The binder covered a loop-rich face of a sortase from a Chloroflexota bacterium, where a patch of aromatic side chains lay beside polar and acidic loops.

Target: MTVPDFGIDLPVVSSQLEVPGNPPSYPLCDVAQYLTSFSQPGEEGTVYIYGHAREGMLLRLLQESLQKNGAALLGARVEVDTSDGQTYVYLIDLVKRHARDFSIAEELAQGEEQVVLQTSEGPTGTVPKLQVGARLVETSPTPADRPPPKPKPTVCA

Starting antibody Fv: VH: QVQLVQSGAEVKKPGASVKVSCKASGYTFTDYTMHWVRQAPGQRLEWMGWIEPIVDLARYSQKFQDRVTITRDTSTTTAYMELSSLRSEDTAVYYCALLGGGRRGPFISIWGQGTMVTVSS VL: DIVMTQSPDSLAVSLGERATINCKSSQSLLYTKDQKNALAWYQQKPGQPPNLLIYWASTRASGVPDRFSGSGSGTDFTLTISSLQAEDVAVYYCHQYYSLSYTFGGGTKVEIK

The two are predicted to dock like this:
Amino acid sequence: MTVPDFGIDLPVVSSQLEVPGNPPSYPLCDVAQYLTSFSQPGEEGTVYIYGHAREGMLLRLLQESLQKNGAALLGARVEVDTSDGQTYVYLIDLVKRHARDFSIAEELAQGEEQVVLQTSEGPTGTVPKLQVGARLVETSPTPADRPPPKPKPTVCA
Amino acid sequence: QVQLVQSGAEVKKPGASVKVSCKASGYTFTDYTMHWVRQAPGQRLEWMGWIEPIVDLARYSQKFQDRVTITRDTSTTTAYMELSSLRSEDTAVYYCALLGGGRRGPFISIWGQGTMVTVSS
Amino acid sequence: DIVMTQSPDSLAVSLGERATINCKSSQSLLYTKDQKNALAWYQQKPGQPPNLLIYWASTRASGVPDRFSGSGSGTDFTLTISSLQAEDVAVYYCHQYYSLSYTFGGGTKVEIK
Repeated sequence: MTVPDFGIDLPVVSSQLEVPGNPPSYPLCDVAQYLTSFSQPGEEGTVYIYGHAREGMLLRLLQESLQKNGAALLGARVEVDTSDGQTYVYLIDLVKRHARDFSIAEELAQGEEQVVLQTSEGPTGTVPKLQVGARLVETSPTPADRPPPKPKPTVCA
Repeated sequence: QVQLVQSGAEVKKPGASVKVSCKASGYTFTDYTMHWVRQAPGQRLEWMGWIEPIVDLARYSQKFQDRVTITRDTSTTTAYMELSSLRSEDTAVYYCALLGGGRRGPFISIWGQGTMVTVSS
Repeated sequence: DIVMTQSPDSLAVSLGERATINCKSSQSLLYTKDQKNALAWYQQKPGQPPNLLIYWASTRASGVPDRFSGSGSGTDFTLTISSLQAEDVAVYYCHQYYSLSYTFGGGTKVEIK
């Protein structure tokens, strides 16, 4: 998953996938994670991806959200490459600060597809959350010069 | 050997609160959404809400949203449901459950043994 | 919340005969791109938690006998027991998981006539 305008480039793993040193408690470092109870790219509904607000991860989304309610995020591209060789391109159209629920996913019209990027506004794994919503605008084959990521998740302290 | 083991039966007076625990084992606790469902004697199943443990976000039924709080402790792999301002109509068996799954995998349905909560004056 | 309405409330069927249970939702449960309906059926016997029978409207859960089948799409769904057995005496519930707020039908009690 990438957000090129803000320098975000993270492998995305499932929380249900077995990873080295995976503890049961908190989001992993150096990867983003998706919630398996939500959609995958190409499915109707919401793809829900979360990660830490740390340097090299989702910190830049949190920093931008602090200025003009995240207006600079609107219209930015979110790209998700899937293992089946597809790239899904989304455009950010919603910044939900101080979120305490999943209403961002419930407000999506039937038949539509979005991705939500989430990070905690405070301590890891706590509320409230920053939620950045992006609507699907394009699906295309992943360029051959973009190899599959090799995620090396680590346990955050 | 996924197991959901709930706290014991409780008797409460109207206006009190109850907090039911659900200890999970045999799987990675933060990988699955935990649901709470109740059933009054002879009545239908009622979904109360769920929590996504890894991100500590919950969703509540409209009926219960003003009185229910669902929480978790990832260090003890335990989920909690607290219902406040109890009424006699809240007399029910309360279940925790793992419900759902992705569109490409099997649907998961694993239930705790249930906790009887009796509200009487 | 999506309202789930079951009919009938109770059903008496002779051994070996067909039992038919209906479930209607207040809005479509169909993921149109995926062509999947987010509907499950449960069997519940007294003093026990519910047991999953059917998910995605028509897929039998592991270990569920072939006499149980689910059908329907959108807002109208049916559970069929093709040849009722004595152990099938139970209450049956439909369950929608299309929305983030899950809801259950009112239940259908199945008895031997």

All structures were modelled, and every binding outcome was predicted from a score of the interface, not measured. Numbering is sequential along each chain. Binder residues are marked heavy or light, and all others belong to the target.

## Mutant 1

Heavy aspartate 31, against Gln16, went to asparagine, and light aspartate 34, against Glu43, to glutamate. Predicted binding was stronger, and this mutant became the incumbent. Both contacts persisted, and light Glu34 added a hydrogen bond to the Glu44 backbone, perhaps offsetting repulsion from Glu43. Either swap could have been responsible.

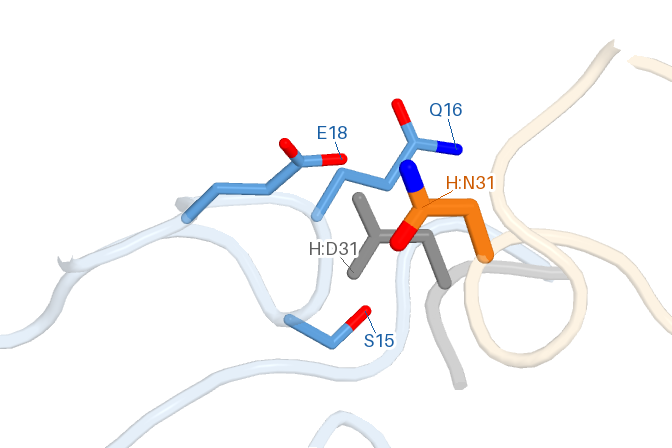
Heavy aspartate 31 (gray) to asparagine (orange), with target Ser15, Gln16 and Glu18 in blue. Throughout, dashed lines are the polar contacts of just the one model drawn; the text goes by what most predictions agree on, which may be fewer bonds.

## Mutant 2

The swaps were heavy arginine 103 to tyrosine and light threonine 32 to isoleucine. The arginine had touched Glu43 and hydrogen-bonded to Ser39 and the Glu44 backbone, while the threonine grazed Glu44. The pair was predicted to impair binding. Heavy Tyr103 still met Glu43 but made neither hydrogen bond, a plausible cost.

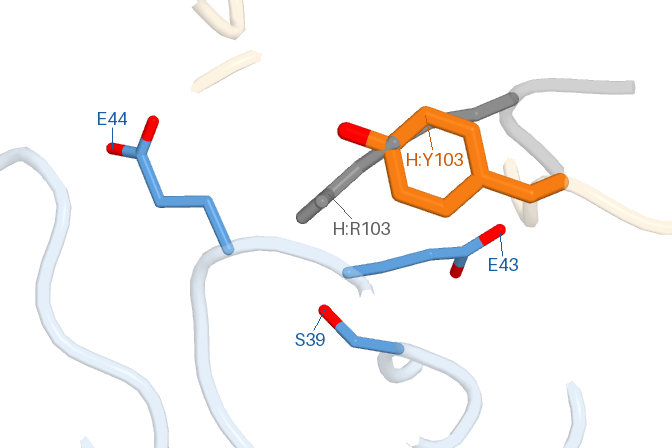
Heavy arginine 103 to tyrosine, with target Ser39, Glu43 and Glu44.

## Mutant 3

Heavy valine 55, against Leu35 and Tyr50, went to isoleucine, and heavy proline 106, without a lasting contact, to asparagine. Superior by the score, this became the incumbent. Heavy Ile55 traded Leu35 for Phe102 and kept a backbone hydrogen bond to Lys129. Its extra carbon may have filled the aromatic patch better, though it was not tested alone.

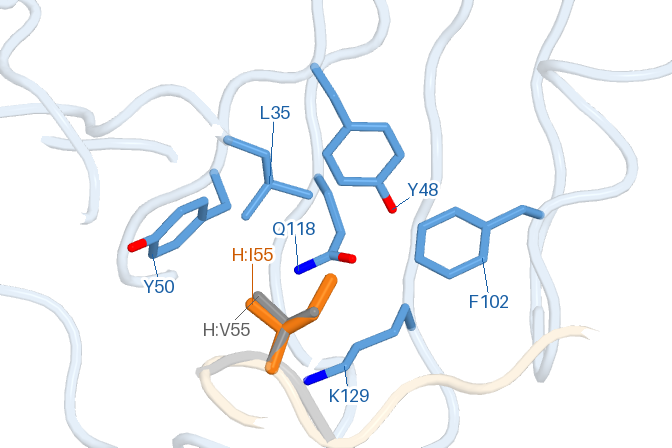
Heavy valine 55 to isoleucine, with target Leu35, Tyr50, Phe102 and Lys129.

## Mutant 4

Heavy leucine 57, lying on Arg100, Asp101 and Phe102, went to valine. Heavy arginine 104, hydrogen-bonded to Gln40 and salt-bridged to Glu43, went to histidine. Predicted binding weakened. The valine exchanged Arg100 for Lys129, and the histidine hydrogen-bonded to Glu43. Being mostly neutral, histidine probably made a poor substitute for a charged partner.

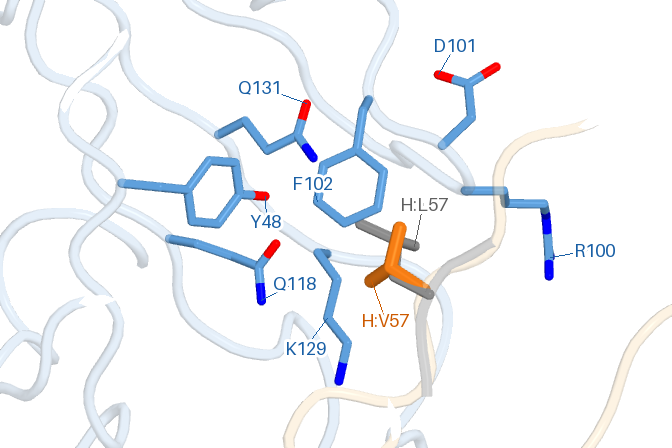
Heavy leucine 57 to valine, with target Arg100, Asp101, Phe102 and Lys129.

## Mutant 5

Heavy tryptophan 50, against Phe38 and Phe102, went to tyrosine, and heavy isoleucine 55, against Tyr50 and Phe102, to tryptophan. The result was far inferior by the score. The antibody docked differently, with the tyrosine on Leu66 and the new tryptophan on Arg97 and His98. Shrinking one side chain while enlarging another likely spoiled the fit around Phe102.

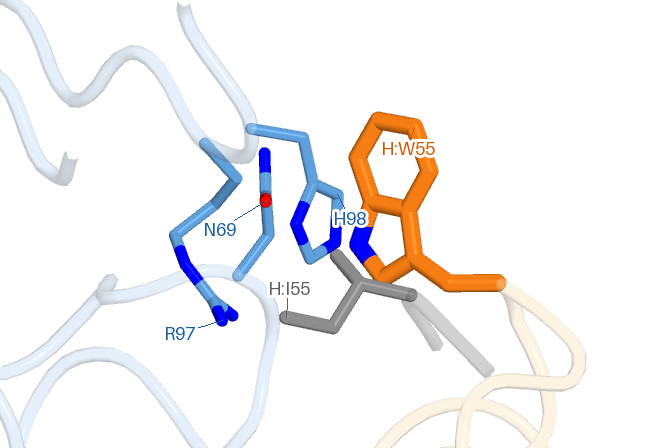
Heavy isoleucine 55 to tryptophan, with target Arg97 and His98, the old binder overlaid on the new pose.

## Mutant 6

Heavy isoleucine 55 went to aspartate, heavy arginine 104 to asparagine, light tyrosine 31 to lysine and light glutamate 34 to tyrosine. The isoleucine had occupied the aromatic patch, and the others had met Glu43 or Glu44. Predicted binding was far weaker. No reliable docking emerged, but burying a charge and removing a salt bridge were both plausible penalties.

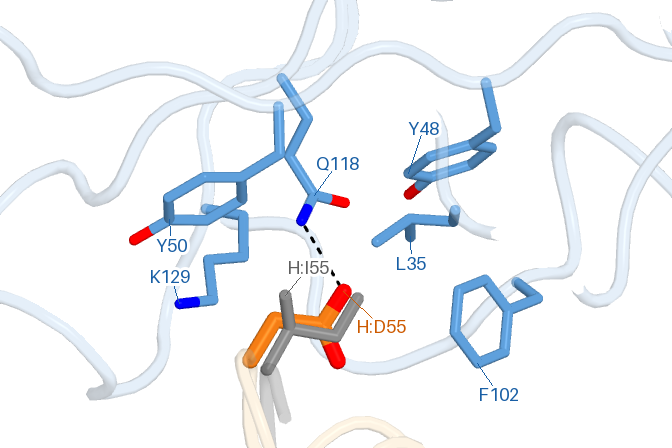
Heavy isoleucine 55 to aspartate, with target Tyr48, Tyr50 and Phe102.

## Mutant 7

Heavy isoleucine 54, which grazed Pro24, Ser25, Leu35 and Tyr50, went to methionine, and heavy glycine 102, which grazed Thr36, to asparagine. Two positions without stable contacts also changed: heavy leucine 99 to threonine and light tyrosine 102 to histidine. Together the swaps were predicted to improve binding, and all four entered the incumbent.

The methionine settled against Ser25 and Tyr50, and the asparagine hydrogen-bonded to Thr36. Heavy Arg103 released Ser39 and Glu44, while it and heavy Arg104 formed backbone-to-backbone hydrogen bonds with Thr36 and Ser37, respectively. Closer packing and this pairing of loops may both have helped.

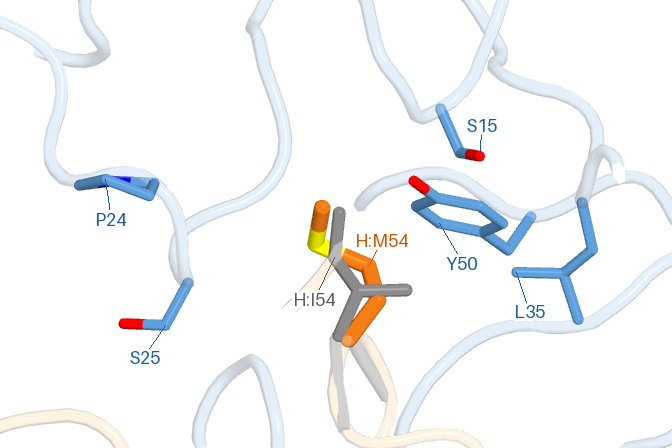
Heavy isoleucine 54 to methionine, with target Pro24, Ser25, Leu35 and Tyr50.

## Mutant 8

Heavy arginine 59 went to glutamine and heavy arginine 103 to leucine; they had been salt-bridged to Glu106 and Glu43, respectively. Light serine 28, backbone-bonded to Gln110, went to glutamine, and light serine 101, without a regular partner, to tyrosine. Predicted binding was about unchanged, so the incumbent stayed.

Both bridges and the Gln110 bond vanished, but heavy Leu103 kept the backbone bond to Thr36. New hydrogen bonds may have compensated, from heavy Gln59 to the Phe102 and Ser103 backbone and from light Tyr101 to Glu106.

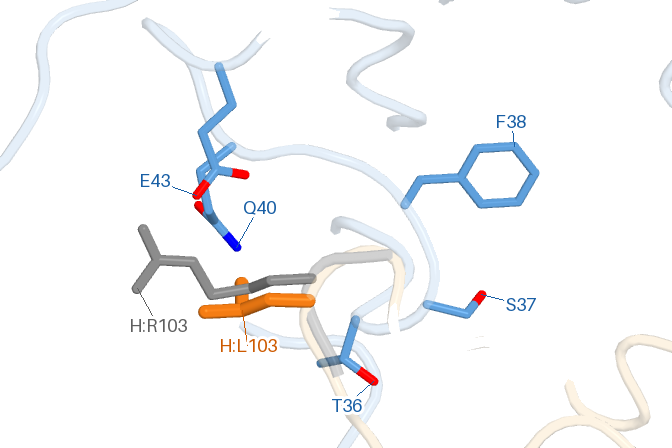
Heavy arginine 103 to leucine, with target Thr36, Gln40 and Glu43.

## Mutant 9

Heavy aspartate 56, which brushed Gly125 and Val127, went to tyrosine, and heavy phenylalanine 107, with no persistent contact, to tryptophan. The mutant was about level by the score and was not kept. Neither larger side chain gained a contact, which probably explained the tie.

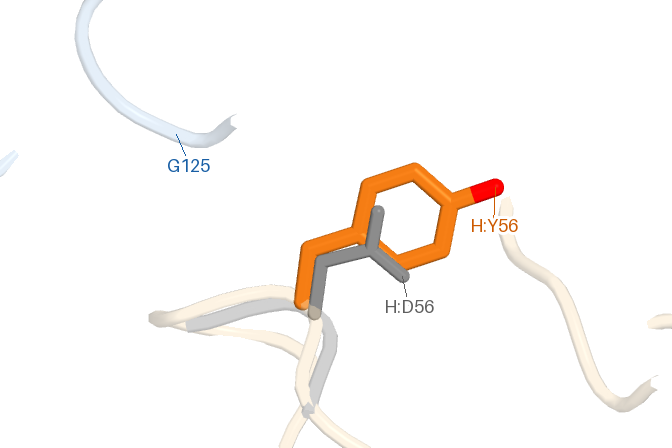
Heavy aspartate 56 to tyrosine, with target Gly125.

## Mutant 10

Heavy leucine 57, on Arg100 through Phe102, went to alanine, and light leucine 100, on Ala105 and Glu106, to valine. Light serine 99 went to leucine and light serine 101 to alanine, neither having had a firm contact. This set was predicted to impair binding. Several contacts appeared, including light Val100 on Phe102. However, heavy Ala57 lost Arg100, heavy Trp50 lost Phe38, and backbone bonds to Gln16 and Lys129 disappeared. Leucine's reach to Arg100 may have mattered, as in mutant 4.

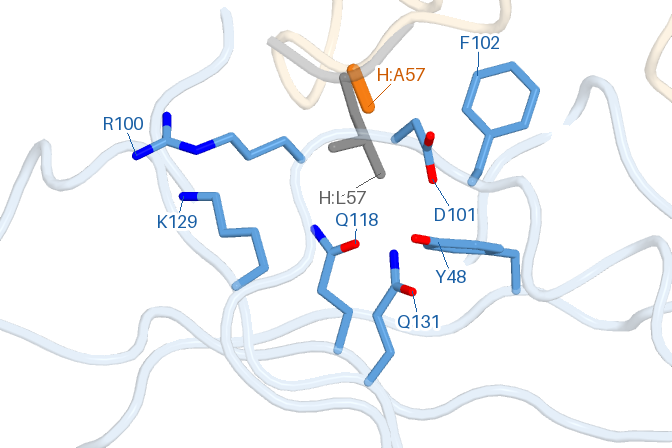
Heavy leucine 57 to alanine, with target Arg100, Asp101 and Phe102.

## Mutant 11

Three heavy residues changed: threonine 30 (on Ser25) to leucine, leucine 57 (on Arg100 through Phe102) to lysine, and asparagine 102 (bonded to Thr36) to histidine. Light tyrosine 98, hydrogen-bonded to Glu44 and Gln110, went to arginine. Predicted binding was much weaker. The antibody's placement became uncertain, leaving no contacts to show which swap was costly.

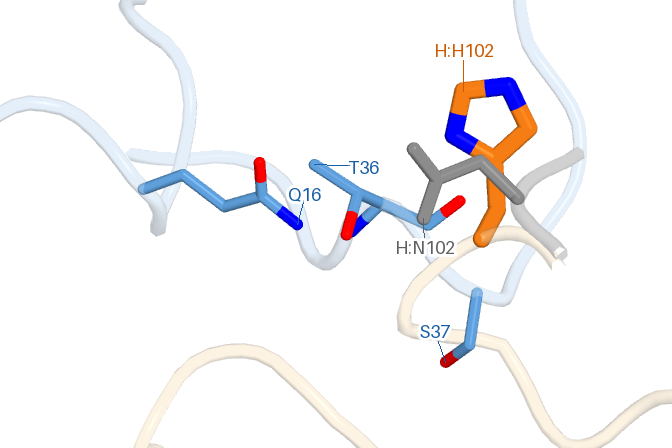
Heavy asparagine 102 to histidine, overlaid on the earlier pose, with target Gln16, Thr36 and Ser37.

## Mutant 12

Heavy glutamate 52, which touched Leu35 and Phe102 and hydrogen-bonded to Ser37, went to phenylalanine. Light serine 28, backbone-bonded to Gln110, went to glutamine. The mutant was greatly inferior by the score and had no dependable pose. Mutant 8 had tolerated the same glutamine, so suspicion fell on the phenylalanine, whose bulky ring could not replace the hydrogen bond.

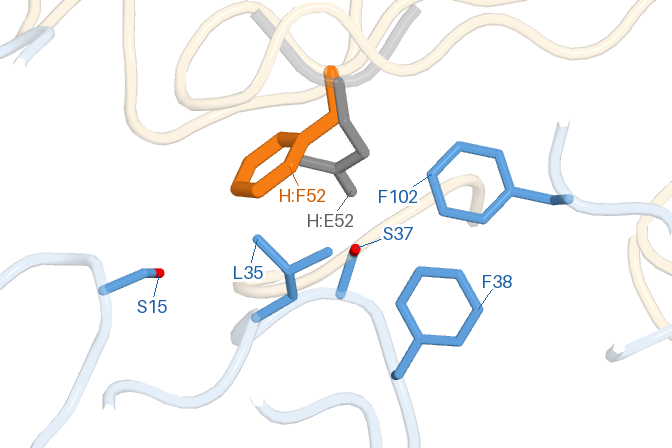
Heavy glutamate 52 to phenylalanine, overlaid on the earlier pose, with target Leu35, Ser37 and Phe102.

## Mutant 13

The heavy swaps were threonine 33 (grazing Ser37) to glutamine, glutamate 52 (bonded to Ser37) to isoleucine, and arginine 103 (on Thr36, Gln40 and Glu43) to threonine. Light lysine 33, which held the Gly42 backbone and salt-bridged Glu113, went to asparagine. These were predicted to impair binding severely, and no convincing complex formed. Losing heavy Glu52 was again a possible cause, among several.

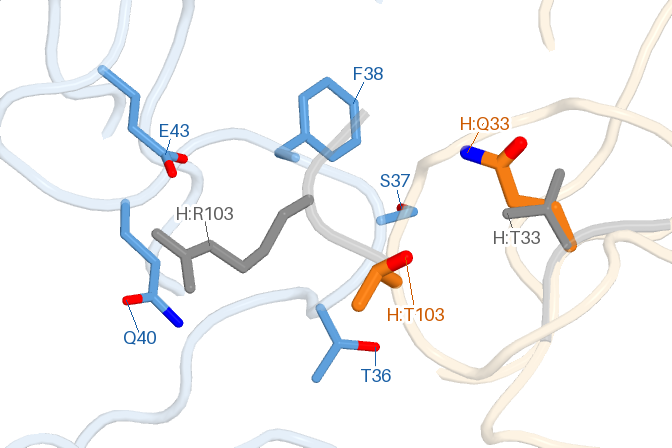
Heavy arginine 103 to threonine and heavy threonine 33 to glutamine, overlaid on the earlier pose, with target Thr36, Ser37 and Glu43.

## Mutant 14

Heavy asparagine 31 went back to aspartate, and light serine 28 to valine. Their backbones had hydrogen-bonded to Gln16 and Gln110, respectively. Weaker predicted binding followed. The valine kept its bond while the aspartate did not, suggesting, alongside mutant 1, that a neutral amide suited this site.

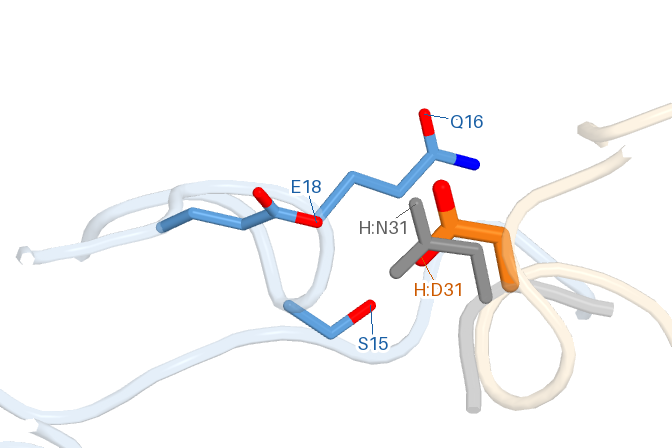
Heavy asparagine 31 to aspartate, with target Ser15, Gln16 and Glu18.

## Mutant 15

Heavy alanine 58, which skimmed Arg100 through Phe102, went to glutamine, and heavy asparagine 102, bonded to Thr36, to aspartate. Predicted binding was similar, and the incumbent remained. The glutamine gained nothing, and the aspartate lay against Thr36 without the hydrogen bond, suggesting that bond was dispensable.

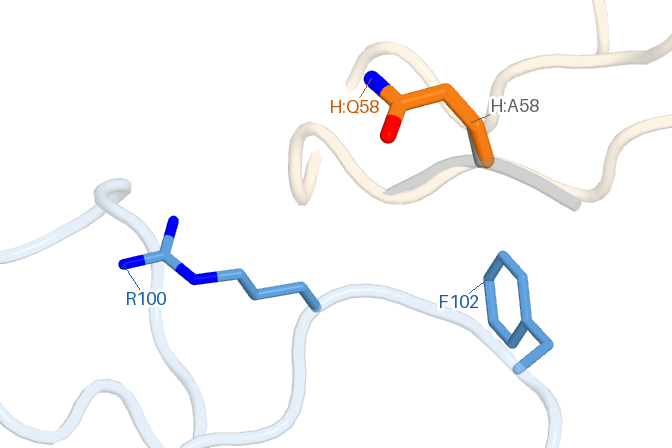
Heavy alanine 58 to glutamine, with target Arg100 and Phe102.

## What the predictions favored

Mutant 7, which also carried the swaps of mutants 1 and 3, was the best design, with far stronger predicted binding than the start.

Final design: VH: QVQLVQSGAEVKKPGASVKVSCKASGYTFTNYTMHWVRQAPGQRLEWMGWIEPMIDLARYSQKFQDRVTITRDTSTTTAYMELSSLRSEDTAVYYCALTGGNRRGNFISIWGQGTMVTVSS VL: DIVMTQSPDSLAVSLGERATINCKSSQSLLYTKEQKNALAWYQQKPGQPPNLLIYWASTRASGVPDRFSGSGSGTDFTLTISSLQAEDVAVYYCHQYYSLSHTFGGGTKVEIK

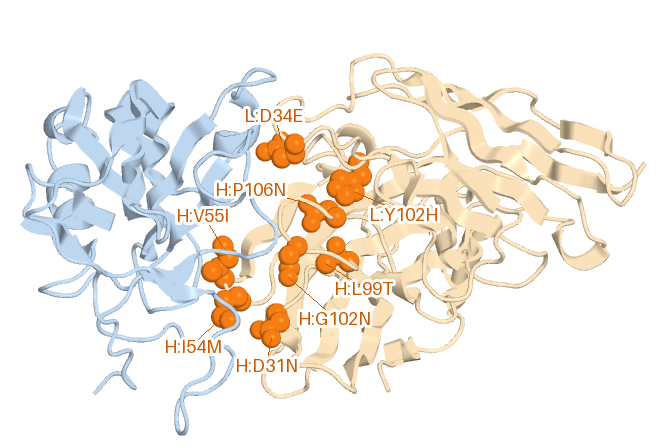
The final complex, with the target pale blue, the binder pale orange and side chains changed from the start as orange spheres.

Because swaps always came in groups, the preferences at single positions were inferences. Over the aromatic patch of Phe38, Tyr48, Tyr50 and Phe102, the predictions favored well-fitted hydrophobic side chains: heavy Trp50, heavy Met54, heavy Ile55 and heavy Leu57.

Around that patch they favored hydrogen-bonding partners, with heavy Glu52 at Ser37, heavy Asn31 at Gln16, light Tyr98 at Glu44 and Gln110, and the heavy CDR3 backbone along Thr36 and Ser37. Positive charges at heavy 104 and light 33 matched Glu43 and Glu113, whereas the arginines at heavy 59 and heavy 103 appeared replaceable when other bonds formed.

The predictions argued against charge or great bulk at heavy 55, shorter side chains at heavy 57, hydrophobic replacements at heavy 52, and giving up the arginine at heavy 104.